Scientist: The target is a bacterial glutamyl-tRNA amidotransferase: MSSPAFTNLQEDIKIAMKAKEMDKLTALRTLLAQIKDATINAGREPTDADVAAVVAKAIKQRRESVEQFRQGGREDLAQKEENEIAVFTKYQPQQLDQAGIEELVRKCIAETGAAGKKDMGKVMQALMPHVKGRADGKLVNQIVNTLLGS

The starting design is a 69-residue minibinder: SRRELERLFVAFANRVYDALEKEIEREIKRASDRLSEEVREDVESELQWALRRAMADALKAFRERLARR

A model of the two together, with the target as the first chain:
Amino acid sequence: MSSPAFTNLQEDIKIAMKAKEMDKLTALRTLLAQIKDATINAGREPTDADVAAVVAKAIKQRRESVEQFRQGGREDLAQKEENEIAVFTKYQPQQLDQAGIEELVRKCIAETGAAGKKDMGKVMQALMPHVKGRADGKLVNQIVNTLLGS
Amino acid sequence: SRRELERLFVAFANRVYDALEKEIEREIKRASDRLSEEVREDVESELQWALRRAMADALKAFRERLARR
């Protein structure tokens, strides 16, 4: 089934083209291409999780570039990167807070029958589709450790 | 010193970036008589995007190499 997030991105590209917002158009086209590349080997249509993962990576890459450009004395280039982050943030799903992550972890523990830390891999594998692009991986790992009886 | 090498590389990268950006603008302006305004702006934006990507990647790679040594 088609992804609402992917469909919204395609529509926003058309809107940016008609409005002649060329910097925004270029950024959105880059994001679209990255989503297609990420799913081409799977042979399926992008899901909201695929979009979320690509968007998260794209934002992280730009934040790293901001640091590099500012350390190099290029605030003008850093600002261009920040403008692109602002464009991409529209497609980032609502991030899970700690309570939301804990709820998902508890459900995955119950679903998998996990009893202790040796079941961590099983829990993480069941959990990943639900947290991909929505949560910090370190925080997720900490919460799983805690709930499995660290 | 590592600070001196980083400073020299950054200064070099900035000069190369500025020279390439200026050349992109010059080539796009030279082509403007044969291209529509929309195509010209689209090509220029794509080239400037690629240049920013390349510079950010080069700065990151150089800084990472210095940190490992």
């Amino acid at each position: 089934m088609s992804s609402p997030a992917f469909t919204n991105l395609q529509e926003d590209i058309k809107i940016a083209m008609k409005a002649k917002e060329m910097d925004k158009l270029t950024a959105l086209r880059t994001l679209l291409a990255q989503i297609k590349d990420a799913t081409i080997n799977a042979g399926r249509e992008p899901t909201d999780a695929d979009v979320a993962a690509v968007v998260a990576k794209a934002i992280k890459q730009r934040r790293e570039s901001v640091e590099q450009f500012r350390q190099g004395g290029r605030e003008d280039l850093a600002q261009k990167e920040e403008n692109e982050i602002a464009v991409f943030t529209k497609y980032q799903p609502q991030q899970l807070d700690q309570a939301g992550i804990e709820e998902l972890v508890r459900k995955c523990i119950a679903e998998t029958g996990a009893a202790g830390k040796k079941d961590m891999g099983k829990v993480m594998q069941a959990l990943m589709p639900h947290v991909k692009g929505r949560a910090d991986g370190k925080l997720v790992n900490q919460i799983v450790n805690t709930l499995l009886g660290s | 010193s590592r600070r001196e090498l980083e400073r020299l590389f950054v200064a070099f990268a900035n000069r190369v970036y500025d020279a390439l950006e200026k050349e992109i603008e010059r080539e796009i302006k030279r082509a403007s008589d044969r291209l529509s305004e929309e195509v010209r702006e689209d090509v220029e934006s794509e080239l400037q995007w690629a240049l920013r990507r390349a510079m950010a990647d080069a700065l990151k790679a150089f800084r990472e190499r210095l940190a490992r040594r």

Where do they meet?

Colleague: At a mostly helical site. Binder helix 1 lies against target Gly72, Arg74 and Leu77. Helix 2 runs from target Arg29, past the acidic Glu81 and Glu84, to Phe69 and Gln68. The structures and binding effects here are all predictions, not measurements, and may be mistaken.

Scientist: The first step is Tyr17Phe + Glu38Lys. Binder Tyr17 rests on target Leu77, and binder Glu38 grazes target Met17. What happens?

Colleague: The predicted effect is negative, so the starting design remains the incumbent, the best so far. The variant cannot be placed reliably on the target, and the lost hydroxyl cannot be separated from the charge reversal.

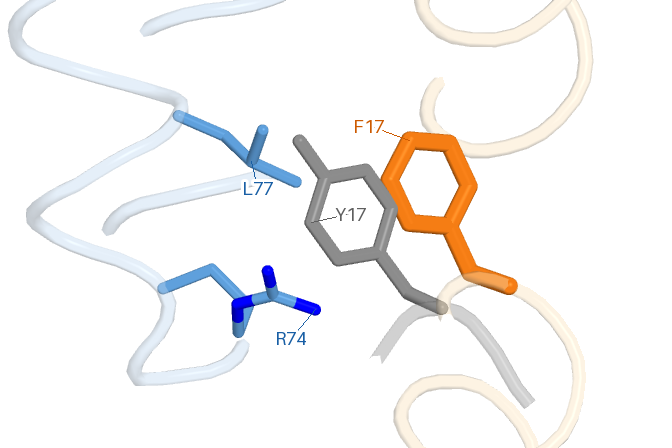
Tyr17Phe beside target Arg74 and Leu77, with the old side chain gray, the new one orange and target residues blue. Only one of the repeated predictions is pictured each time, with dashes for its possible hydrogen bonds; a bond that most other predictions lack is treated as absent in the text.

Scientist: And Arg53Gln? That arginine hydrogen-bonds to target Ser65 and forms a salt bridge with Glu81, but sits near the like-charged Arg62.

Colleague: It has a negative predicted effect, with no dependable pose. Glutamine removes the charge, so the attraction to target Glu81 may be worth more than relief from Arg62.

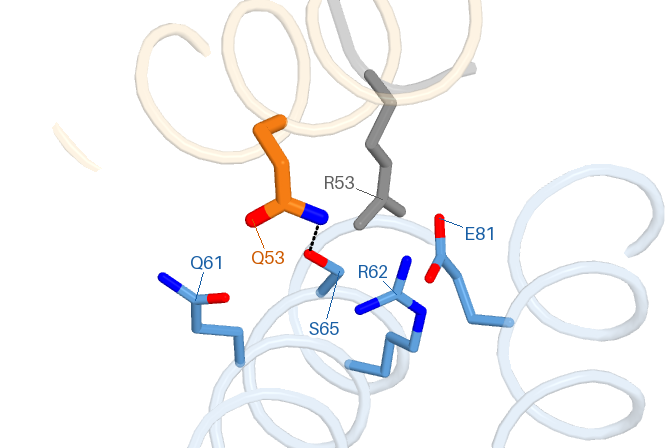
Arg53Gln with target Arg62, Ser65 and Glu81.

Scientist: What about Arg52Gln? Binder Arg52 lies against target Leu77 and Lys80 and pairs with Glu81 and Glu84.

Colleague: Here too the prediction is negative, and the docking is uncertain. A neutral amide cannot form salt bridges, which suggests that this acidic patch needs positive partners.

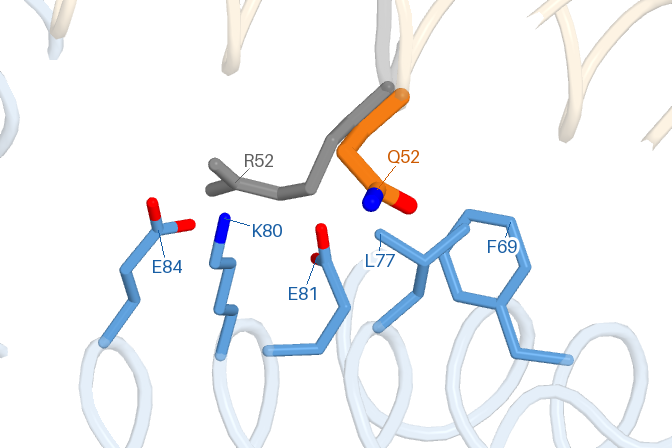
Arg52Gln laid onto the earlier pose, with target Leu77, Lys80, Glu81 and Glu84.

Scientist: Next is Glu6Asp + Tyr17Ala + Glu38Gln + Lys60Ile. Binder Glu6 has no steady contact, Tyr17 meets target Leu77, and Glu38 brushes target Met17. Lys60 pairs with target Glu64 and touches Gln68.

Colleague: Together their predicted effect is negative. No trustworthy pose emerges. Losing the aromatic ring or the lysine's charge could matter, but neither is isolated.

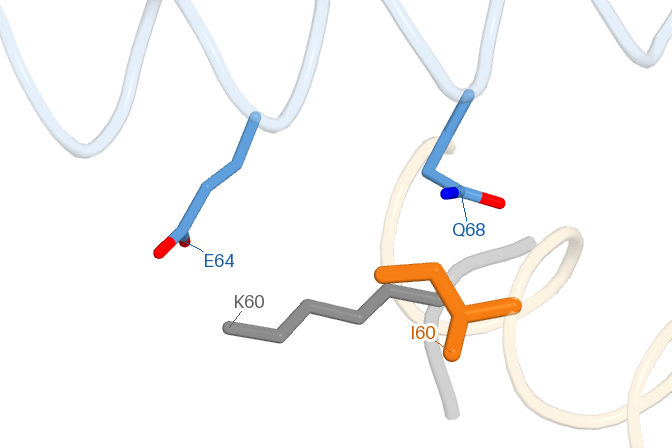
Lys60Ile with target Glu64 and Gln68.

Scientist: How does Phe12Leu + Tyr17His + Trp49Tyr + Ala61Ser fare? Binder Phe12 and Ala61 lack steady contacts, Tyr17 touches target Leu77, and Trp49 sits on target Thr30 and Arg62.

Colleague: The predicted effect is negative, and the new contacts are unresolved. Smaller rings at binder positions 17 and 49 might cover less of the target, though the other substitutions could disturb the binder's own fold.

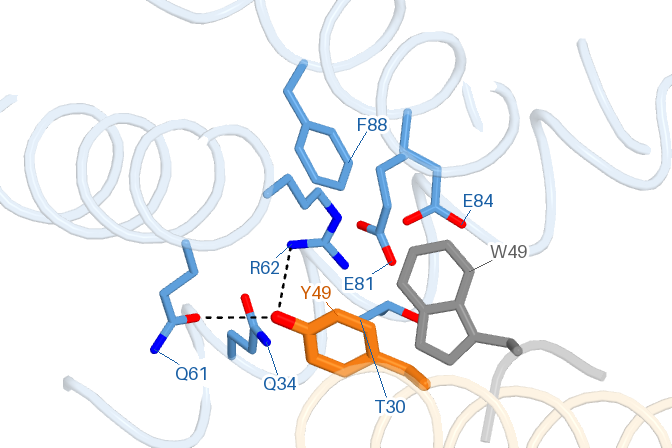
Trp49Tyr with target Thr30, Arg62, Glu81 and Glu84.

Scientist: Then comes Glu21Asp, at a glutamate that only skims target Lys80.

Colleague: The predicted effect is large and positive, making this the incumbent. Asp21 itself has no steady target contact. Elsewhere, binder Glu46 gains a salt bridge to target Arg29, Trp49 a hydrogen bond to target Glu84, and Arg63 packing against target Gln68. Binder Trp49 and Lys60 lose their packing on target Arg62 and Gln68, respectively. The binder may settle differently, but the local contacts don't explain the gain.

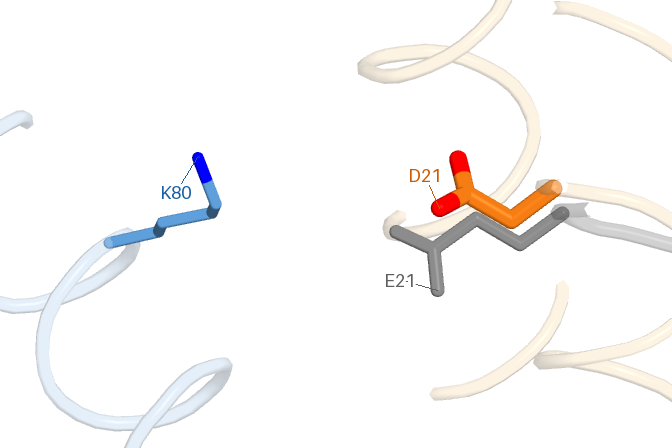
Glu21Asp with target Lys80.

Scientist: On that background, what does Asn14Phe do? The asparagine hydrogen-bonds to the backbone of target Gly72 and to Arg74, which it also leans on.

Colleague: Its predicted effect is negative. The ring contacts target Phe69, Gly72, Arg74 and Leu77, and binder Lys60 regains target Gln68. However, binder Val10 leaves target Gly72 and Arg52 leaves target Phe69. In this setting, the added packing apparently fails to repay the lost hydrogen bonds and contacts.

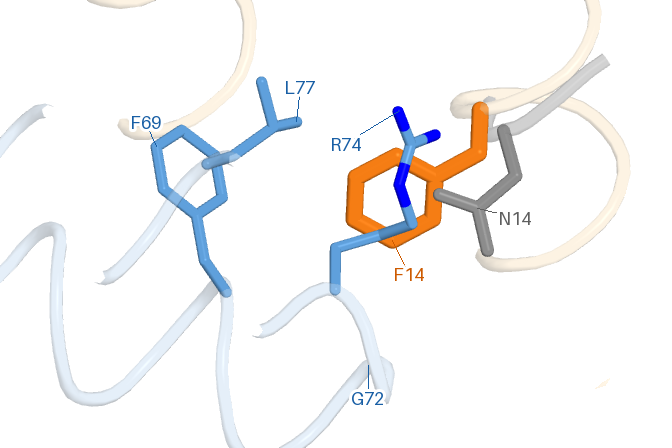
Asn14Phe with target Phe69, Gly72, Arg74 and Leu77.

Scientist: And Glu41Arg? Binder Glu41 hardly reaches target Met22.

Colleague: The predicted effect is strongly negative. Arg41 settles against target Met22, binder Glu38 pairs with target Arg29, and Ser45 meets target Thr26. Meanwhile binder Glu46 loses target Arg29, and Trp49 comes off target Thr26 and Thr30. That rearrangement probably costs more than the local contact provides.

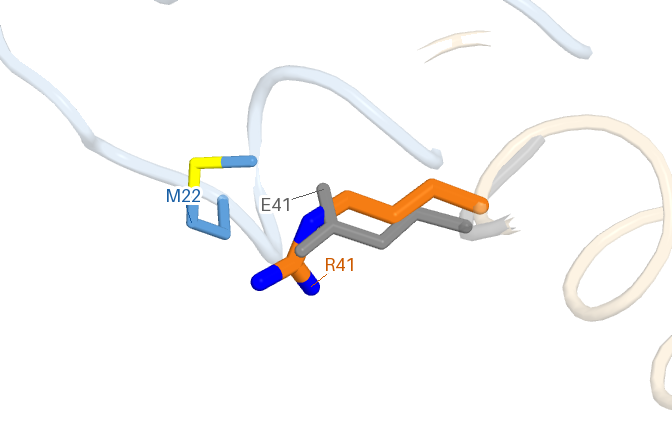
Glu41Arg with target Met22, the old binder laid onto the new pose.

Scientist: What if they are combined as Asn14Phe + Glu41Arg, replacing the hydrogen bonds to target Gly72 and Arg74 and the faint contact with Met22?

Colleague: The predicted effect is negative, though less so than for Glu41Arg alone. Both new side chains pack as they do separately. Target Arg29 again switches from binder Glu46 to Glu38, and binder Trp49 trades target Thr26 and Thr30 for Arg62, so a similar rearrangement may be responsible.

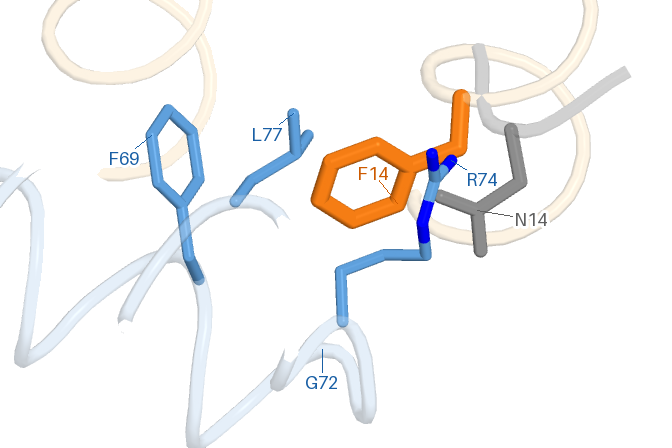
Asn14Phe in the paired variant, with target Phe69, Gly72, Arg74 and Leu77.

Scientist: Consider Asp18His + Glu38Leu + Ala56Leu + Leu59Ile. Binder Asp18 pairs with target Arg74, and Glu38 grazes target Lys20 and Met22. Binder Ala56 and Leu59 both touch target Phe69, with Leu59 also reaching target Gln68.

Colleague: That gives a large negative predicted effect and no reliable placement. The salt bridge is probably lost, and leucine may be too bulky where alanine meets target Phe69, but the blame cannot be assigned.

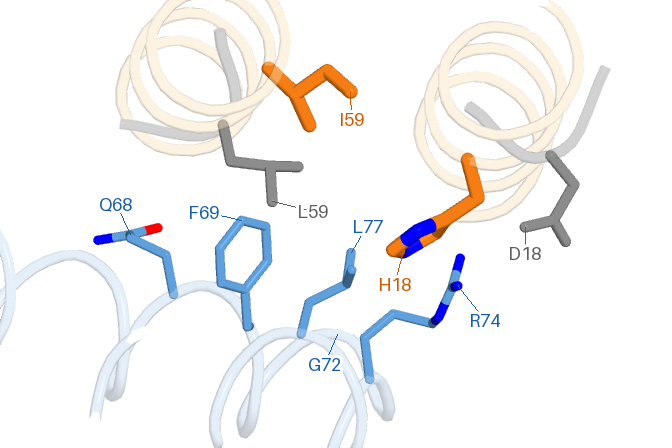
Asp18His and Leu59Ile laid onto the earlier pose, with target Gln68, Phe69 and Arg74.

Scientist: What about Ala11Glu + Asn14Phe + Asp42Leu + Asp57Arg? Binder Ala11 and Asp57 have no steady contacts. Asn14 bonds to target Gly72 and Arg74, while Asp42 touches target Met22 and pairs with Arg29.

Colleague: The predicted effect is positive, and all four join the incumbent. Phe14 packs against target Phe69, Gly72, Arg74 and Leu77, Leu42 keeps target Met22, and Glu11 and Arg57 make no lasting contact. Binder Ser45 and Glu46 gain hydrogen bonds to target Thr26, although binder Val10, Arg52 and Arg53 lose contacts with target Gly72, Leu77 and Ser65, respectively. Leucine plausibly suits the nonpolar methionine, but no substitution earns individual credit, and Asn14Phe alone is unfavorable.

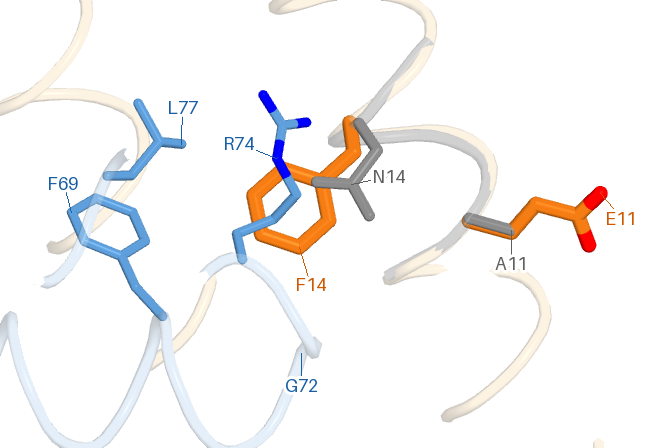
Asn14Phe and Ala11Glu with target Phe69, Gly72, Arg74 and Leu77.

Scientist: The next step is Tyr17His alone, where the tyrosine still rests on target Leu77.

Colleague: It comes out negative in the prediction. Histidine keeps that contact, but its smaller, more polar ring is probably a poorer partner for leucine.

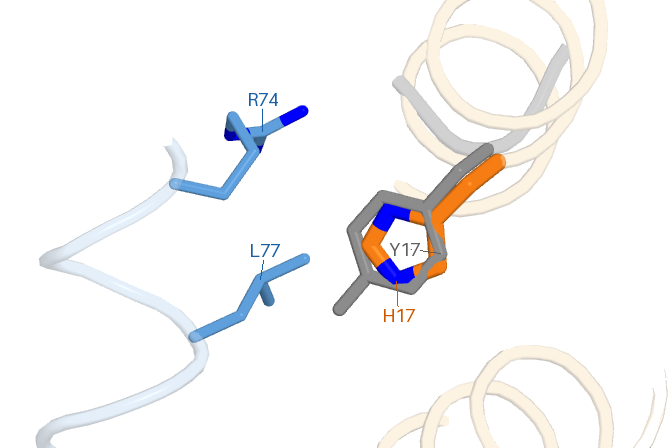
Tyr17His with target Arg74 and Leu77.

Scientist: And Phe14Tyr + Leu42Ile + Leu59Val + Lys60Arg? Binder Phe14 sits among target Phe69, Gly72, Arg74 and Leu77, and Leu42 on target Met22. Leu59 covers target Gln68 and Phe69, while Lys60 meets target Glu64 and Gln68.

Colleague: The predicted effect is negative by a wide margin. Tyr14 keeps the same neighbors, Ile42 adds target Met17 and Leu25, and Arg60 retains only the salt bridge to target Glu64. Val59 loses target Phe69 and scarcely reaches Gln68, and binder Glu38 loses target Lys20. The shortened side chain at 59 is one plausible cause.

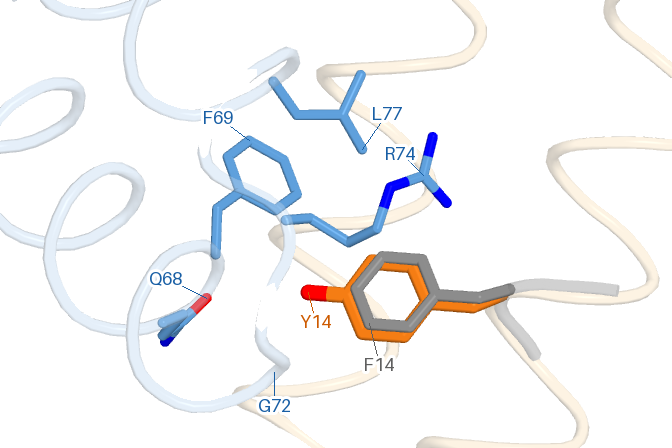
Phe14Tyr with target Phe69, Gly72, Arg74 and Leu77.

Scientist: What follows from Phe14Thr + Glu46Leu + Leu59Arg + Arg63Glu? Binder Phe14 and Leu59 both contact target Phe69. Glu46 hydrogen-bonds to target Thr26, and Arg63 to target Gln68 and Gln71.

Colleague: A strongly negative predicted effect, without a credible pose. Removing a ring, putting charge against target Phe69 and replacing hydrogen-bonding partners could each contribute.

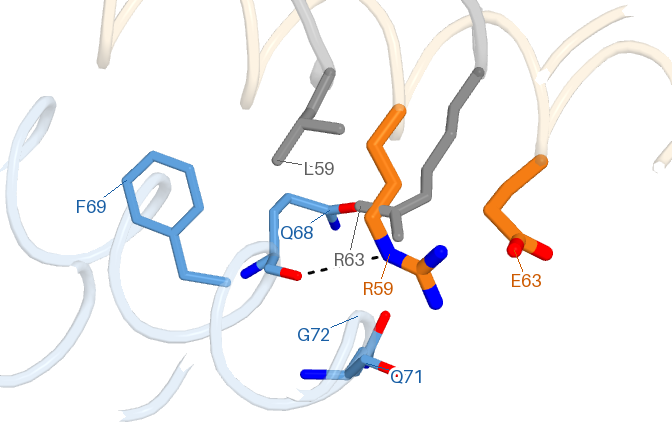
Leu59Arg and Arg63Glu with target Gln68, Phe69 and Gln71.

Scientist: How about Ser45Tyr? The serine touches target Met22 and hydrogen-bonds to its backbone, as well as to target Asp23 and Thr26.

Colleague: The predicted effect is negative. Tyrosine lies against target Thr26, Thr30 and Glu84 and bonds to Arg62 and Glu84. Binder Trp49 gains target Arg62, but Glu38 moves from target Lys20 to Arg29, and Leu42 leaves target Met22. The bulky ring seems to disrupt a close fit that serine allows.

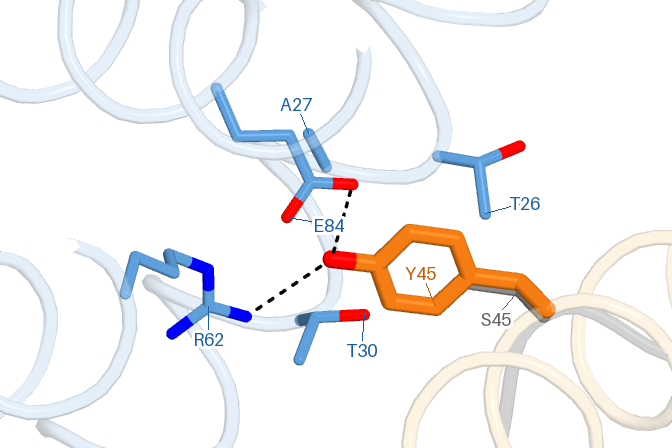
Ser45Tyr with target Thr26, Thr30, Arg62 and Glu84, the old binder laid onto the new pose.

Scientist: Now take Glu41Pro + Glu46Ala. Binder Glu41 brushes target Met22, and Glu46 touches and hydrogen-bonds to target Thr26.

Colleague: The predicted effect is about neutral, so the incumbent stays. Pro41 and Ala46 only graze those same partners, and binder Glu38 loses target Lys20. Proline also tends to strain helices, so this tolerance is unexplained.

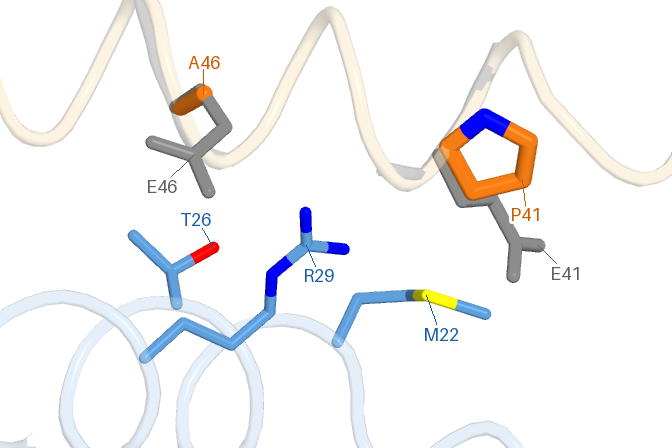
Glu46Ala and Glu41Pro with target Met22, Thr26 and Arg29.

Scientist: And Leu42Asp + Glu46Arg, where the old residues contact target Met22 and Thr26, respectively?

Colleague: Their predicted effect is large and negative. Asp42 pairs with target Arg29 but gives up Met22, while Arg46 loses target Thr26 and brings positive charge near Arg29. Since alanine at 46 is tolerated in the previous step, repulsion or the lost leucine packing seems likelier than the missing hydrogen bond.

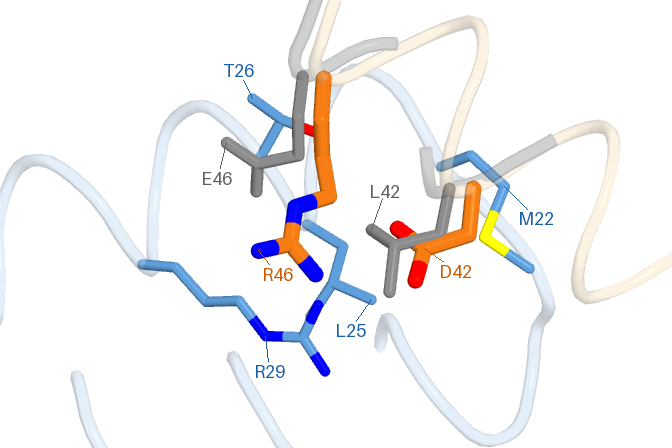
Leu42Asp and Glu46Arg with target Met22, Thr26 and Arg29.

Scientist: What does Glu38Asp + Glu41Arg do? Binder Glu38 lies against target Lys20 and Met22, forming a salt bridge with the lysine, and Glu41 just reaches target Met22.

Colleague: The predicted effect is positive, and the pair enters the incumbent. Asp38 preserves the glutamate's contacts, while Arg41 rests on target Met22 and hydrogen-bonds to the backbone of Lys20. Unlike in the earlier Glu41Arg variants, binder residue 38 does not move to target Arg29. The shorter aspartate, or the intervening substitutions such as Asp42Leu, may let arginine fit without that rearrangement.

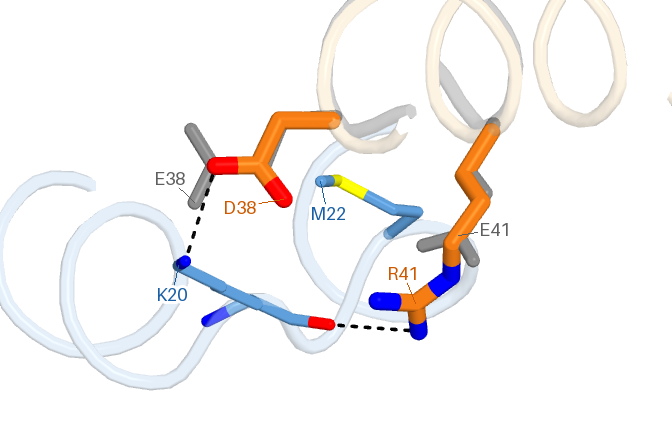
Glu38Asp and Glu41Arg with target Lys20 and Met22.

Scientist: And Tyr17Val + Ser45Gly? Binder Tyr17 meets target Leu77, and Ser45 bonds to target Met22, Asp23 and Thr26.

Colleague: The prediction is strongly negative, with no well-defined pose. The ring and the serine hydroxyl both disappear, and valine and glycine are relatively poor helix formers, so contacts and folding may both suffer.

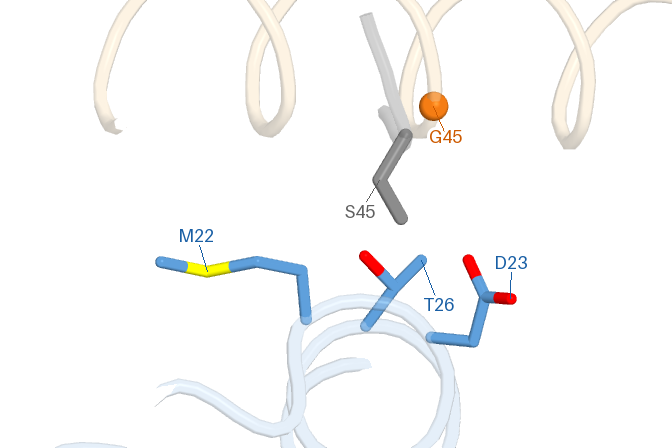
Ser45Gly with target Met22, Asp23 and Thr26.

Scientist: Which design is best overall?

Colleague: The incumbent carrying Ala11Glu + Asn14Phe + Glu21Asp + Glu38Asp + Glu41Arg + Asp42Leu + Asp57Arg: SRRELERLFVEFAFRVYDALDKEIEREIKRASDRLSEDVRRLVESELQWALRRAMARALKAFRERLARR

Relative to the start, the predicted effect is large and positive, and the interface is modelled with confidence.

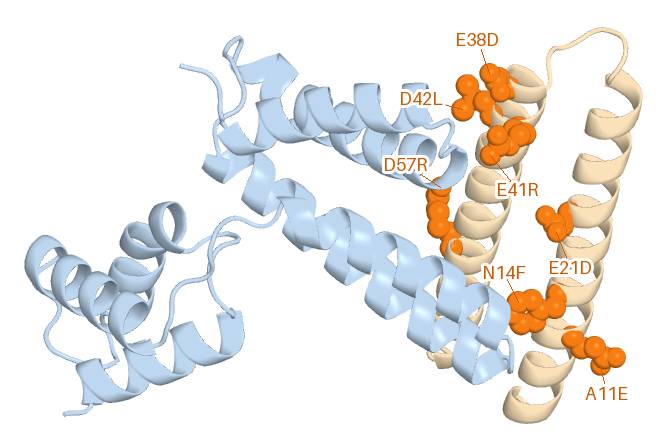
The final complex, with the target pale blue, the binder pale orange and side chains that differ from the start as orange spheres.

Scientist: So what does this target want from a binder?

Colleague: The predictions favor arginines at binder positions 52 and 53, facing target Glu81 and Glu84, with Trp49 alongside on target Thr26 and Thr30. They favor covering target Phe69 and Leu77 with binder Tyr17, Met55, a small Ala56 and Leu59, joined by Phe14, which succeeds only in combination. Around that patch, binder Asp18, Lys60 and Arg63 supply polar partners for target Arg74, Glu64 and Gln68, respectively.

At the other end, the favored design surrounds target Lys20 and Met22 with an acidic Asp38, a long basic Arg41 and a nonpolar Leu42, while its small Ser45 bonds to target Asp23 and Thr26. Aspartate is preferred to glutamate at binder position 21, despite having no steady contact.

The predictions argue against neutralizing binder Arg52 or Arg53, shrinking Tyr17 or putting a bulky ring at 45. Less directly, they discourage shortening Leu59 or placing positive charge at 46, beside target Arg29. Added contacts appear to help only when the rest of the interface can accommodate them.